Shaping an antibody interface against a bacterial ferredoxin

The site on this bacterial ferredoxin mixes aliphatic side chains, charged groups and stretches of loop backbone. Covering hydrocarbon is generally favorable, but covering a polar group strips away its water, a cost that a new partner has to repay. An antibody Fv must solve both problems on one small surface.

Target sequence: MKVKVIRDLCIGAASCVVIAPKVFQLDSEGKAIVLDQKGMSDQIILDAAKSCPTQAIIVEDDEGNQLYP

Starting Fv: VH: EVQLLESGGGLVQPGGSLRLSCAASGFTVSEYYMSWVRQAPGKGLEWVSSIVGRRGRIYYADSVKGRFTISRDNSKNTLYLQMNSLRAEDTAVYYCARVNKKKGKDAGAFDVWGQGTTVTVSS VL: QAVLTQPASLSASPGASASLTCTLRSGINVGLYSVYWYQQKPGSPPQYLLRYLTDSIKQQGSGVPSRFSGSKDASANAGILLISGLQSEDEADYYCMIYHITDVVFGGGTKLTVL

Predicted complex (target, then binder):
């Protein structure tokens, strides 16, 4: 499972950082960024993406198919 | 100076239509999460609709879906709310508000509000 | 089932502290959400006060005095706005807010009276 953040859509609500702290971090501008590390289940990553109020977090399978949004 | 100025409120009959405008200065509306928030007389705040990002991703409260349309004209730096099929419960002061996206400040907060424009829906 | 519940009113004396609660609906865990707070005085639009997600992820609004602070009560599933050293100008309506899914959700507001 692969994740990315569309920075233009991120408003810094930061629920994703609490839900999946090994995957997401806030940078110095308060925007969510993806860490290189793993360690969270696919469901937790998906829950973190669903917590974003602007749907700024894109989730893909290993084949590049978009799973969320 | 960053400002939002709403206009277009008025008295309208049930079933009628009205278009609200929100003129922005000091920033570019297409770069921000912009919202309409309303407040019925003597009541609390109720979110109505938002438009976010350069792509213009749009969200509505369930209470207005299918009746209200948020839009913007980037050449005029102006946000709009087209309100159709108006009901008495739509009577409120309508605020335009901006979410701050700047580094380290007010992350996700509505930091700029207009003065509001009043919509009255009455027979 | 309102998503956010605030008491309708609260009174406190000048110089005392007021603790304003914002309770999330059962099934929505306060620990996962930034709770935003706004102050509104009669005839004026709301003004942003602060947001609290965790002790390490929180922000104060520009010009908001440090006597305003945010916290959470996990056992009550509630966000908390604490106003210490109450002043007469703190008399206002206070709204909490969260982002839930793609919605912006406000509480019903608490009218704070400083007697």
């Amino acid at each position: 499972m692969k994740v990315k953040v569309i920075r233009d859509l991120c408003i810094g609500a930061a629920s994703c950082v609490v839900i999946a702290p090994k995957v997401f971090q806030l940078d110095s501008e308060g925007k969510a960024i993806v860490l290189d590390q793993k360690g969270m289940s696919d469901q937790i990553i998906l829950d973190a993406a669903k917590s974003c109020p602007t749907q700024a977090i894109i989730v893909e399978d290993d084949e590049g198919n978009q799973l969320y949004p | 100076e960053v400002q939002l100025l709403e206009s277009g409120g008025g008295l309208v009959q049930p079933g009628g239509s009205l278009r609200l405008s929100c003129a922005a200065s000091g920033f570019t509306v297409s770069e921000y999460y912009m919202s309409w928030v309303r407040q019925a007389p003597g009541k609390g705040l109720e979110w109505v609709s938002s438009i976010v990002g350069r792509r213009g991703r749009i969200y509505y409260a369930d209470s207005v879906k299918g009746r209200f349309t948020i839009s913007r004209d980037n050449s005029k730096n102006t946000l709009y709310l087209q309100m159709n099929s108006l009901r008495a419960e739509d009577t409120a002061v309508y605020y335009c508000a901006r979410v701050n996206k700047k580094k380290g400040k007010d992350a996700g907060a509505f930091d700029v509000w207009g003065q509001g424009t009043t919509v009255t829906v009455s027979s | 089932q309102a998503v956010l519940t605030q008491p309708a009113s609260l009174s406190a004396s000048p110089g005392a502290s007021a603790s304003l609660t914002c309770t999330l609906r059962s099934g929505i865990n306060v620990g996962l959400y930034s709770v935003y707070w706004y102050q509104q005085k009669p005839g004026s639009p709301p003004q942003y006060l602060l947001r609290y997600l965790t002790d390490s992820i929180k922000q104060q609004g520009s010009g908001v005095p440090s006597r305003f602070s945010g916290s959470k009560d996990a056992s009550a599933n509630a966000g908390i706005l604490l106003i210490s050293g109450l002043q007469s100008e703190d008399e206002a309506d206070y709204y909490c807010m969260i982002y839930h899914i793609t919605d912006v959700v406000f509480g019903g507001g608490t009218k704070l009276t400083v007697l």

Every structure here is a computed model of the complex, and every binding outcome is a prediction drawn from such models, with nothing measured. Binder residues carry the label VH or VL, and numbered residues without it belong to the target. Numbering runs sequentially along each chain and follows no antibody scheme. Each round modifies the incumbent, the best design so far, and is judged against it.

1. VH Tyr59 to Phe, VL Gly31 to Ala and VL Tyr99 to Leu together are predicted to bind far worse. In the starting design, VH Tyr59 lies against Thr54 and hydrogen-bonds to its backbone and to Gln55, VL Tyr99 covers Ile11 and Pro53, and VL Gly31 grazes Val18. The variant cannot be placed reliably on the target. Losing a hydroxyl at one tyrosine or the ring at the other could be responsible, but the effects cannot be separated. The start remains the incumbent.

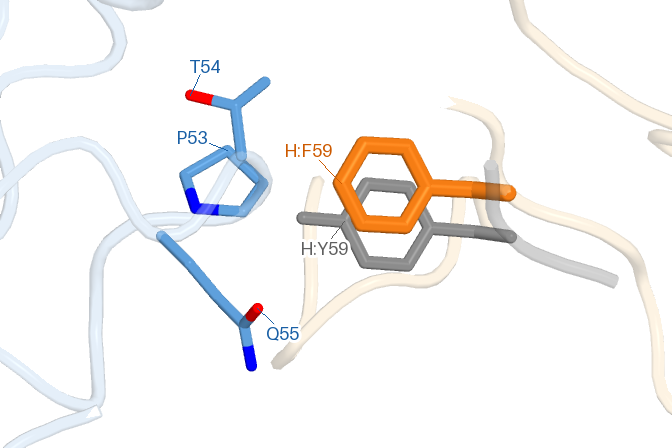
VH Tyr59 to Phe beside Pro53, Thr54 and Gln55, with the old side chain gray, the new one orange and target residues blue. Dashes in these pictures mark polar contacts in a single prediction; the description keeps to bonds found in a majority of the models.

2. VL Leu32 to Ile is predicted to bind better. The backbone hydrogen bond to Ser15 persists, and the side chain now meets Val18 as well as Ile19. Branching nearer the backbone probably fits this hydrophobic helical patch more closely. The variant becomes the incumbent.

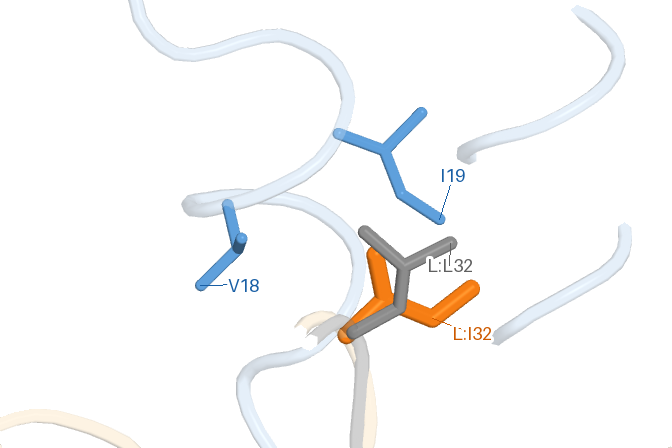
VL Leu32 to Ile, with target Val18 and Ile19.

3. With VL Thr102 to Asn, predicted affinity decreases sharply. Threonine rests against Gln55, whereas asparagine only brushes Cys52, Pro53 and Gln55. VH Tyr59 also loses its packing against Thr54. The compact, branched threonine may support a fit across both chains that the more polar amide cannot, and it stays.

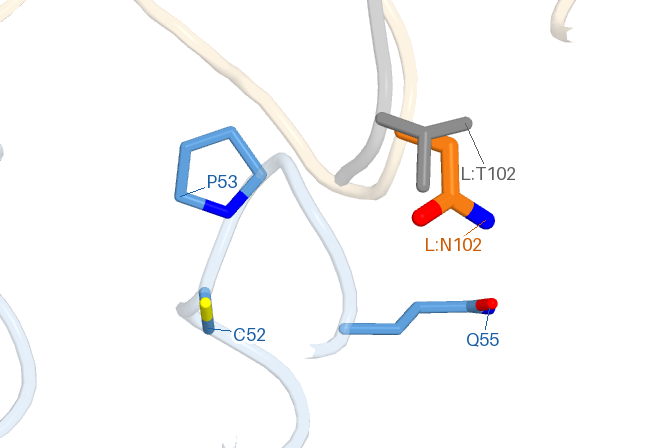
VL Thr102 to Asn near Cys52, Pro53 and Gln55.

4. VH Tyr33 to Leu is predicted to diminish binding. The tyrosine spans Ile11 and Thr54, which lie on separate target loops, while leucine reaches only Ile11. Hydrophobic character alone seems insufficient without the reach of the ring, so the replacement is dropped.

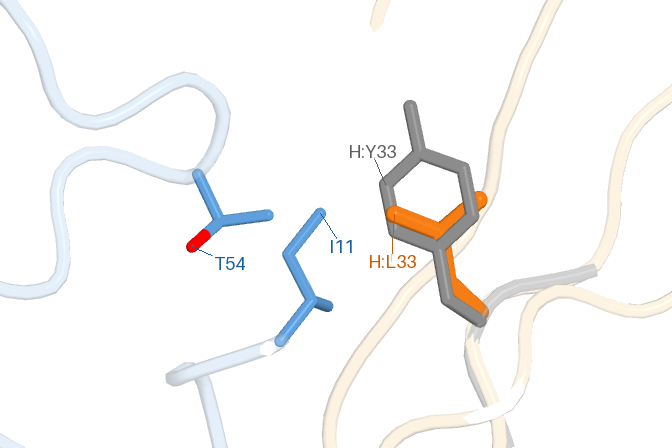
VH Tyr33 to Leu, shown with Ile11 and Thr54.

5. VL Ile32 to Val leaves predicted affinity essentially unchanged. Valine keeps the backbone bond to Ser15 and the contacts with Val18 and Ile19. Both residues branch at the beta carbon, which supports the idea that shape matters more here than an extra carbon. The incumbent keeps isoleucine.

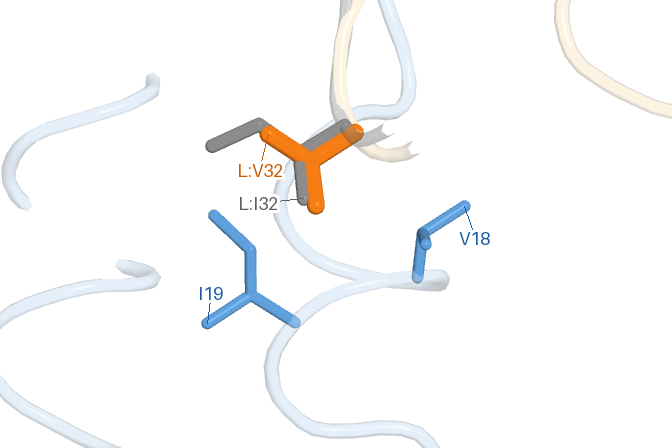
VL Ile32 to Val next to Val18 and Ile19.

6. For VH Arg57 to Tyr, the predicted effect is strongly negative. Arginine hydrogen-bonds to the backbone of Thr54 and Gln55. The tyrosine variant yields no trustworthy model of the complex, so its contacts are unknown. A broad, rigid ring may simply not fit where a flexible chain does. Arginine is retained.

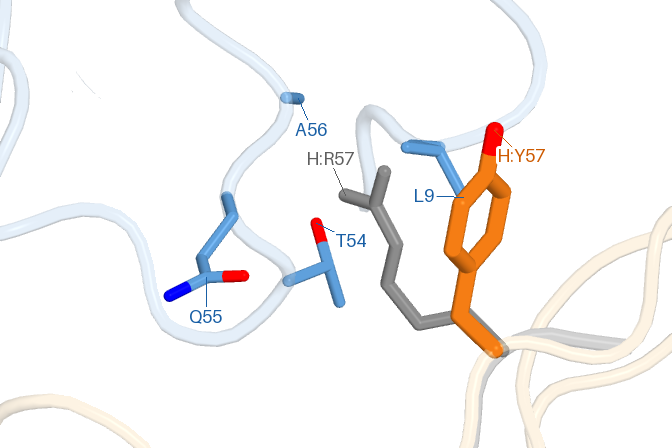
VH Arg57 to Tyr among Leu9, Thr54, Gln55 and Ala56.

7. VH Gly53 to Tyr is predicted to bind worse. Glycine hardly reaches Asp8 and Leu9, whereas tyrosine presses against Asp8, and VH Arg55 and VH Arg57 gain contact with Leu9. These gains do not explain the result. Crowding a carboxylate or straining a loop that suits glycine might outweigh them. The incumbent stands.

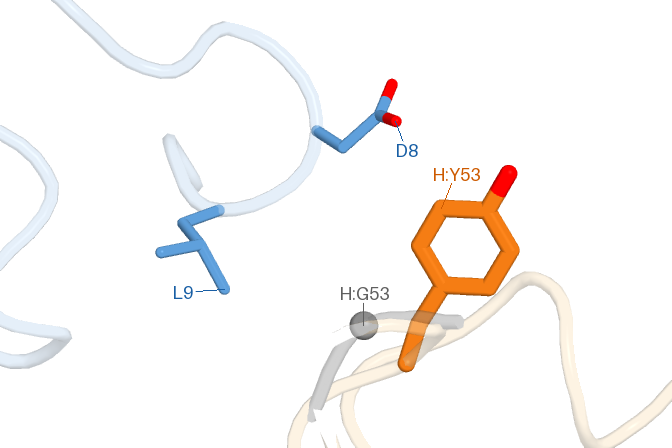
VH Gly53 to Tyr, with target Asp8 and Leu9.

8. VL Thr102 to Tyr is predicted to diminish binding greatly. Threonine sits against Gln55, but with tyrosine no dependable binding arrangement emerges. Together with round 3, this suggests a snug position that accepts neither an amide nor a large ring. Threonine again stays.

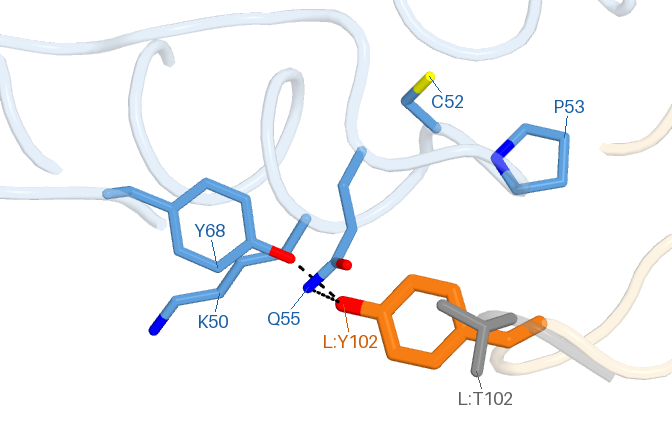
VL Thr102 to Tyr amid Lys50, Cys52, Pro53, Gln55 and Tyr68 of the target.

9. On changing VL Arg51 to Gly, predicted affinity decreases steeply. This framework arginine donates hydrogen bonds to the backbone of Gly12 and Ala13, and glycine makes no lasting contact. Such small target residues leave their carbonyls accessible, and removing the donor probably leaves them without a partner. The replacement is discarded.

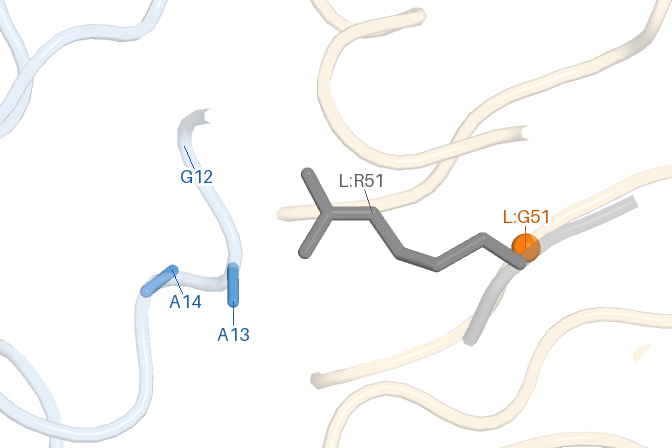
VL Arg51 to Gly beside Gly12, Ala13 and Ala14.

10. VL Ile101 to Gly is predicted to boost binding. Isoleucine only skims Lys50, Cys52 and Pro53, and glycine makes similarly faint contact with these and Ser51. The contacts offer little explanation, although shedding bulk or freeing the backbone may help the third VL loop settle. Glycine is carried forward.

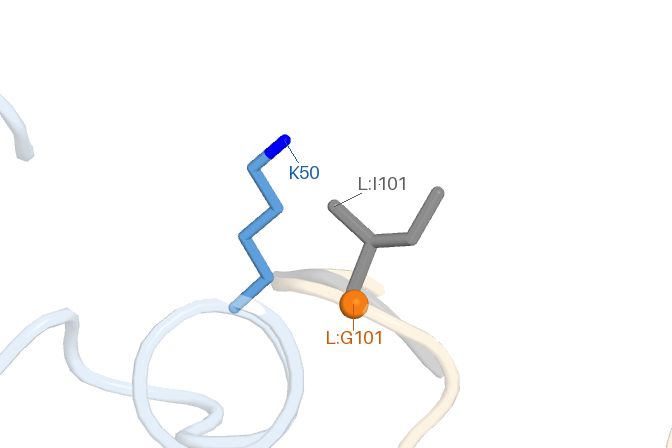
VL Ile101 to Gly, shown with target Lys50.

11. VH Tyr32 to Asn, VH Lys101 to Met and VH Gly104 to Pro have a positive predicted effect as a set. In the incumbent, the lysine has only marginal contact with Asp8 and Lys31. Methionine lies against Leu9 and Ile11, and its backbone hydrogen-bonds to Lys31. Proline rests on Glu29, where glycine merely grazed Glu29 and Gly30. VH position 32 has no steady contact either way, and contact with Leu9 passes from VH Val52 to VH Arg57. Added hydrophobic burial, less positive charge near Lys31 and a stiffer loop are all plausible causes, but none is isolated. All three replacements enter the incumbent.

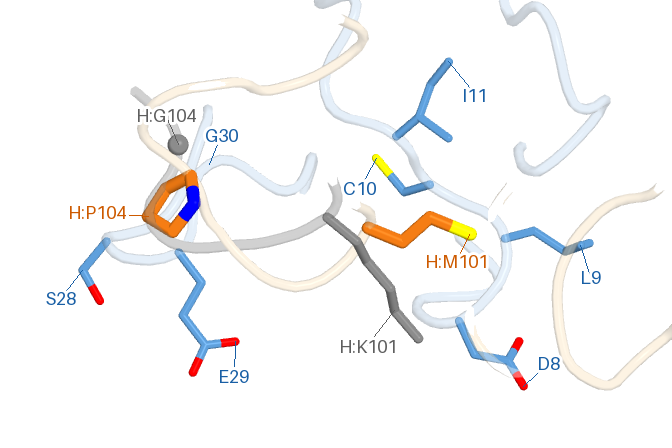
VH Lys101 to Met and VH Gly104 to Pro, with target Asp8 through Ile11 and Ser28 through Gly30.

12. VL Ile57 to Phe is predicted to bind worse. Isoleucine contacts Leu26, and phenylalanine adds Ala14 and Val17, so lost contact is not the explanation. The ring may fit awkwardly even while touching more of the surface. Isoleucine is kept.

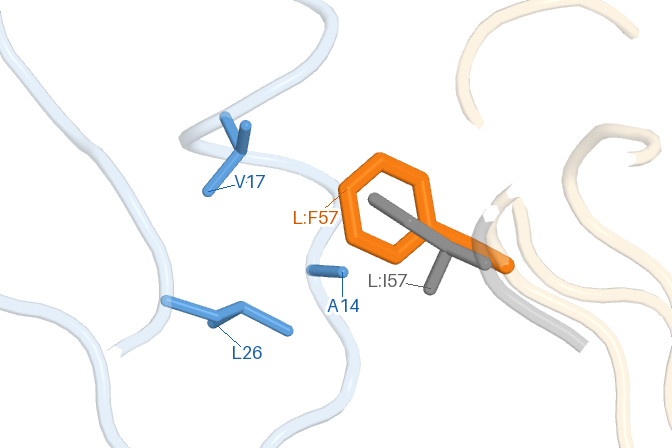
VL Ile57 to Phe near Ala14, Val17 and Leu26.

13. The predicted effect of VL Gly31 to Val is neutral. Either residue only just reaches Val18, as expected at the rim of an interface. This tolerance hints that the alanine placed here in round 1 was not the main problem in that variant. The incumbent is unchanged.

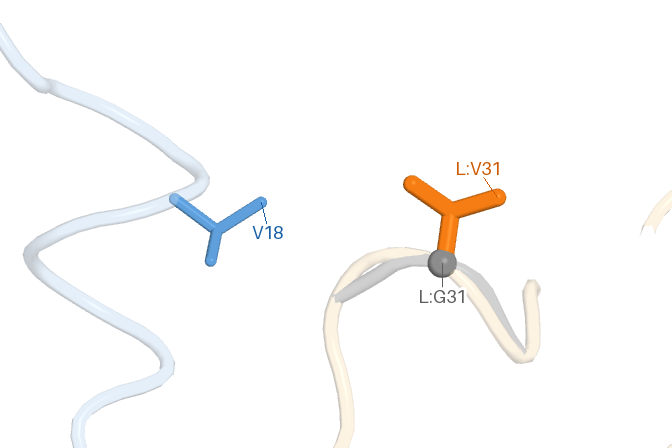
VL Gly31 to Val beside target Val18.

14. VH Arg57 to Gly is predicted to bind about as well as the incumbent. The arginine's contact with Leu9 and its bonds to the backbone of Thr54 and Gln55 disappear. VH Arg55 also loses its packing against Ile6 and Leu9, and VH Tyr59 its bond to the Thr54 backbone, while VL Arg51 gains a bond to the Ala13 backbone. The contacts do not readily explain why so much loss costs so little. The result does suggest that round 6 reflects the presence of tyrosine more than the absence of arginine. Glycine is not adopted.

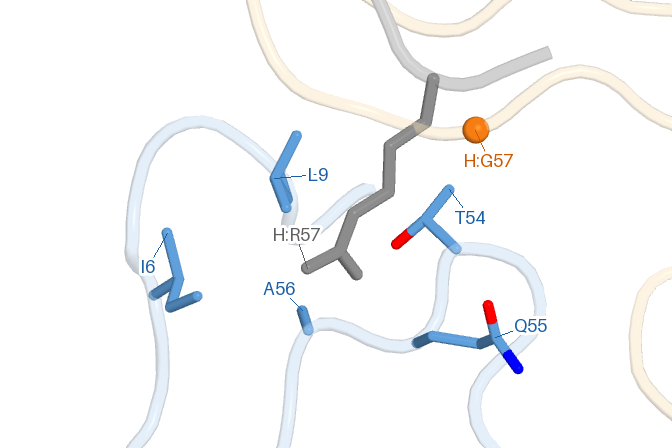
VH Arg57 to Gly, with Ile6, Leu9, Thr54, Gln55 and Ala56.

15. With VH Val52 to Ile, VH Pro104 to Arg and VH Ala107 to Arg, predicted affinity decreases. Isoleucine keeps the Thr54 contact and adds Leu9, which VH Arg57 loses. VH Arg104 still meets Glu29 and bonds to the Ser28 backbone. Where alanine brushed Ile11 and Gly12, VH Arg107 lies against both and bonds to the Glu29 backbone, but it also brings its positive charge up against Lys31. Repulsion or the loss of proline's rigidity could outweigh the new contacts, though no single replacement can be blamed. None is kept.

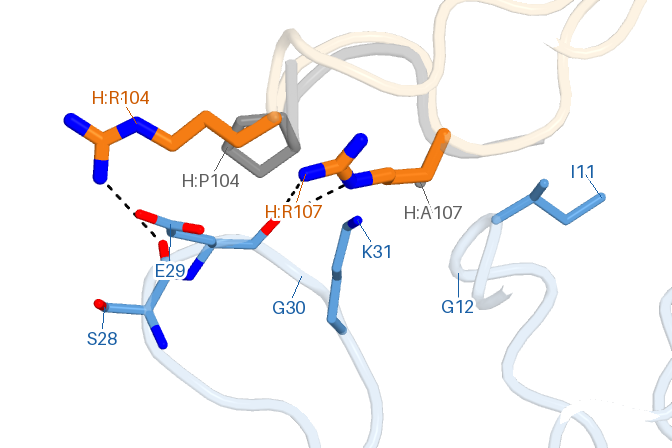
VH Ala107 to Arg and VH Pro104 to Arg near Ile11, Gly12 and Ser28 through Lys31.

16. VL Tyr36 to Phe has a negative predicted effect. Tyrosine touches Ala13 lightly, and phenylalanine has no consistent contact. Only the hydroxyl differs, so it may contribute a weak polar interaction or position neighboring binder groups, but so faint a contact cannot settle the matter. Tyrosine remains.

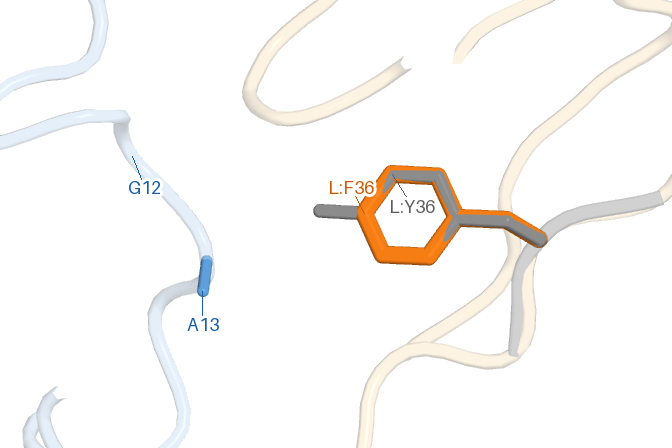
VL Tyr36 to Phe, shown with Gly12 and Ala13.

17. The combination of VH Tyr59 to Asn, VH Val99 to Tyr and VL Arg51 to Thr is predicted to bind much worse. Asparagine gives up the packing and hydrogen bonds at Thr54 and Gln55 and merely grazes Pro53. Threonine loses the arginine's bond to the Gly12 backbone. VH Tyr99 keeps valine's contact with Ile11 and adds a bond to its backbone. The losses probably dominate, in line with rounds 1 and 9, though their shares are unknown. The incumbent holds.

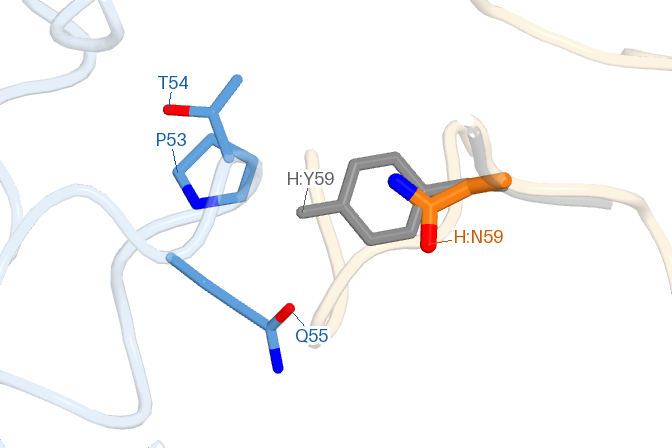
VH Tyr59 to Asn next to Pro53, Thr54 and Gln55.

The best design overall is the incumbent from round 11. It carries VL Leu32 to Ile, VL Ile101 to Gly, VH Tyr32 to Asn, VH Lys101 to Met and VH Gly104 to Pro. Its interface is modeled with confidence, and it is predicted to bind far better than the start.

Final Fv: VH: EVQLLESGGGLVQPGGSLRLSCAASGFTVSENYMSWVRQAPGKGLEWVSSIVGRRGRIYYADSVKGRFTISRDNSKNTLYLQMNSLRAEDTAVYYCARVNMKKPKDAGAFDVWGQGTTVTVSS VL: QAVLTQPASLSASPGASASLTCTLRSGINVGIYSVYWYQQKPGSPPQYLLRYLTDSIKQQGSGVPSRFSGSKDASANAGILLISGLQSEDEADYYCMIYHGTDVVFGGGTKLTVL

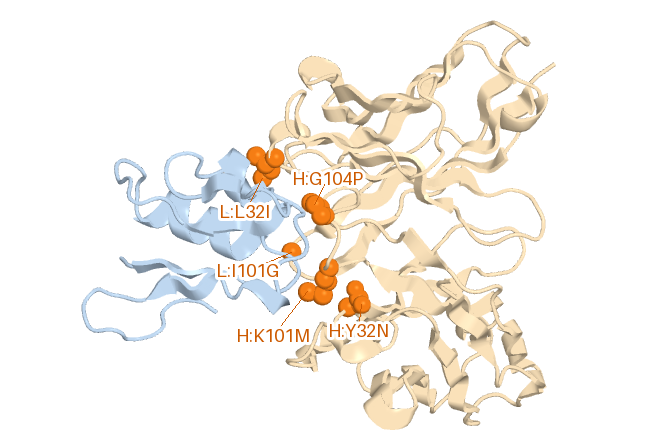
The whole final complex, with the target pale blue, the binder pale orange and side chains that differ from the start as orange spheres.

Against this target, the predictions favor hydrophobic cover around Ile11 and hydrogen-bond partners for the adjoining backbone. Aromatic rings at VH Tyr33 and VL Tyr99 bridge from Ile11 to Thr54 and Pro53 respectively, with VH Val99 and VH Met101 adding nonpolar contact. The backbone from Ile11 to Ala13 is met by VH Gly108, VL Ser34 and the long donor VL Arg51, with the hydroxyl of VL Tyr36 preferred nearby. At Thr54 and Gln55, the favored partners are VH Tyr59, offering both ring and hydroxyl, and the compact VL Thr102.

Around this core, the predictions favor a beta-branched aliphatic residue at VL 32 for Val18 and Ile19, glycine at VL 101, and VH Asn32, VH Met101 and VH Pro104 as a group. VL 31 tolerates valine, and VH 57 tolerates glycine. The models argue against new aromatic bulk at VH 53, VH 57, VL 57 and VL 102, against removing the donor at VL 51 and, less certainly, against positive charge beside Lys31. They give no reason to prefer a side chain merely because it touches more of the target.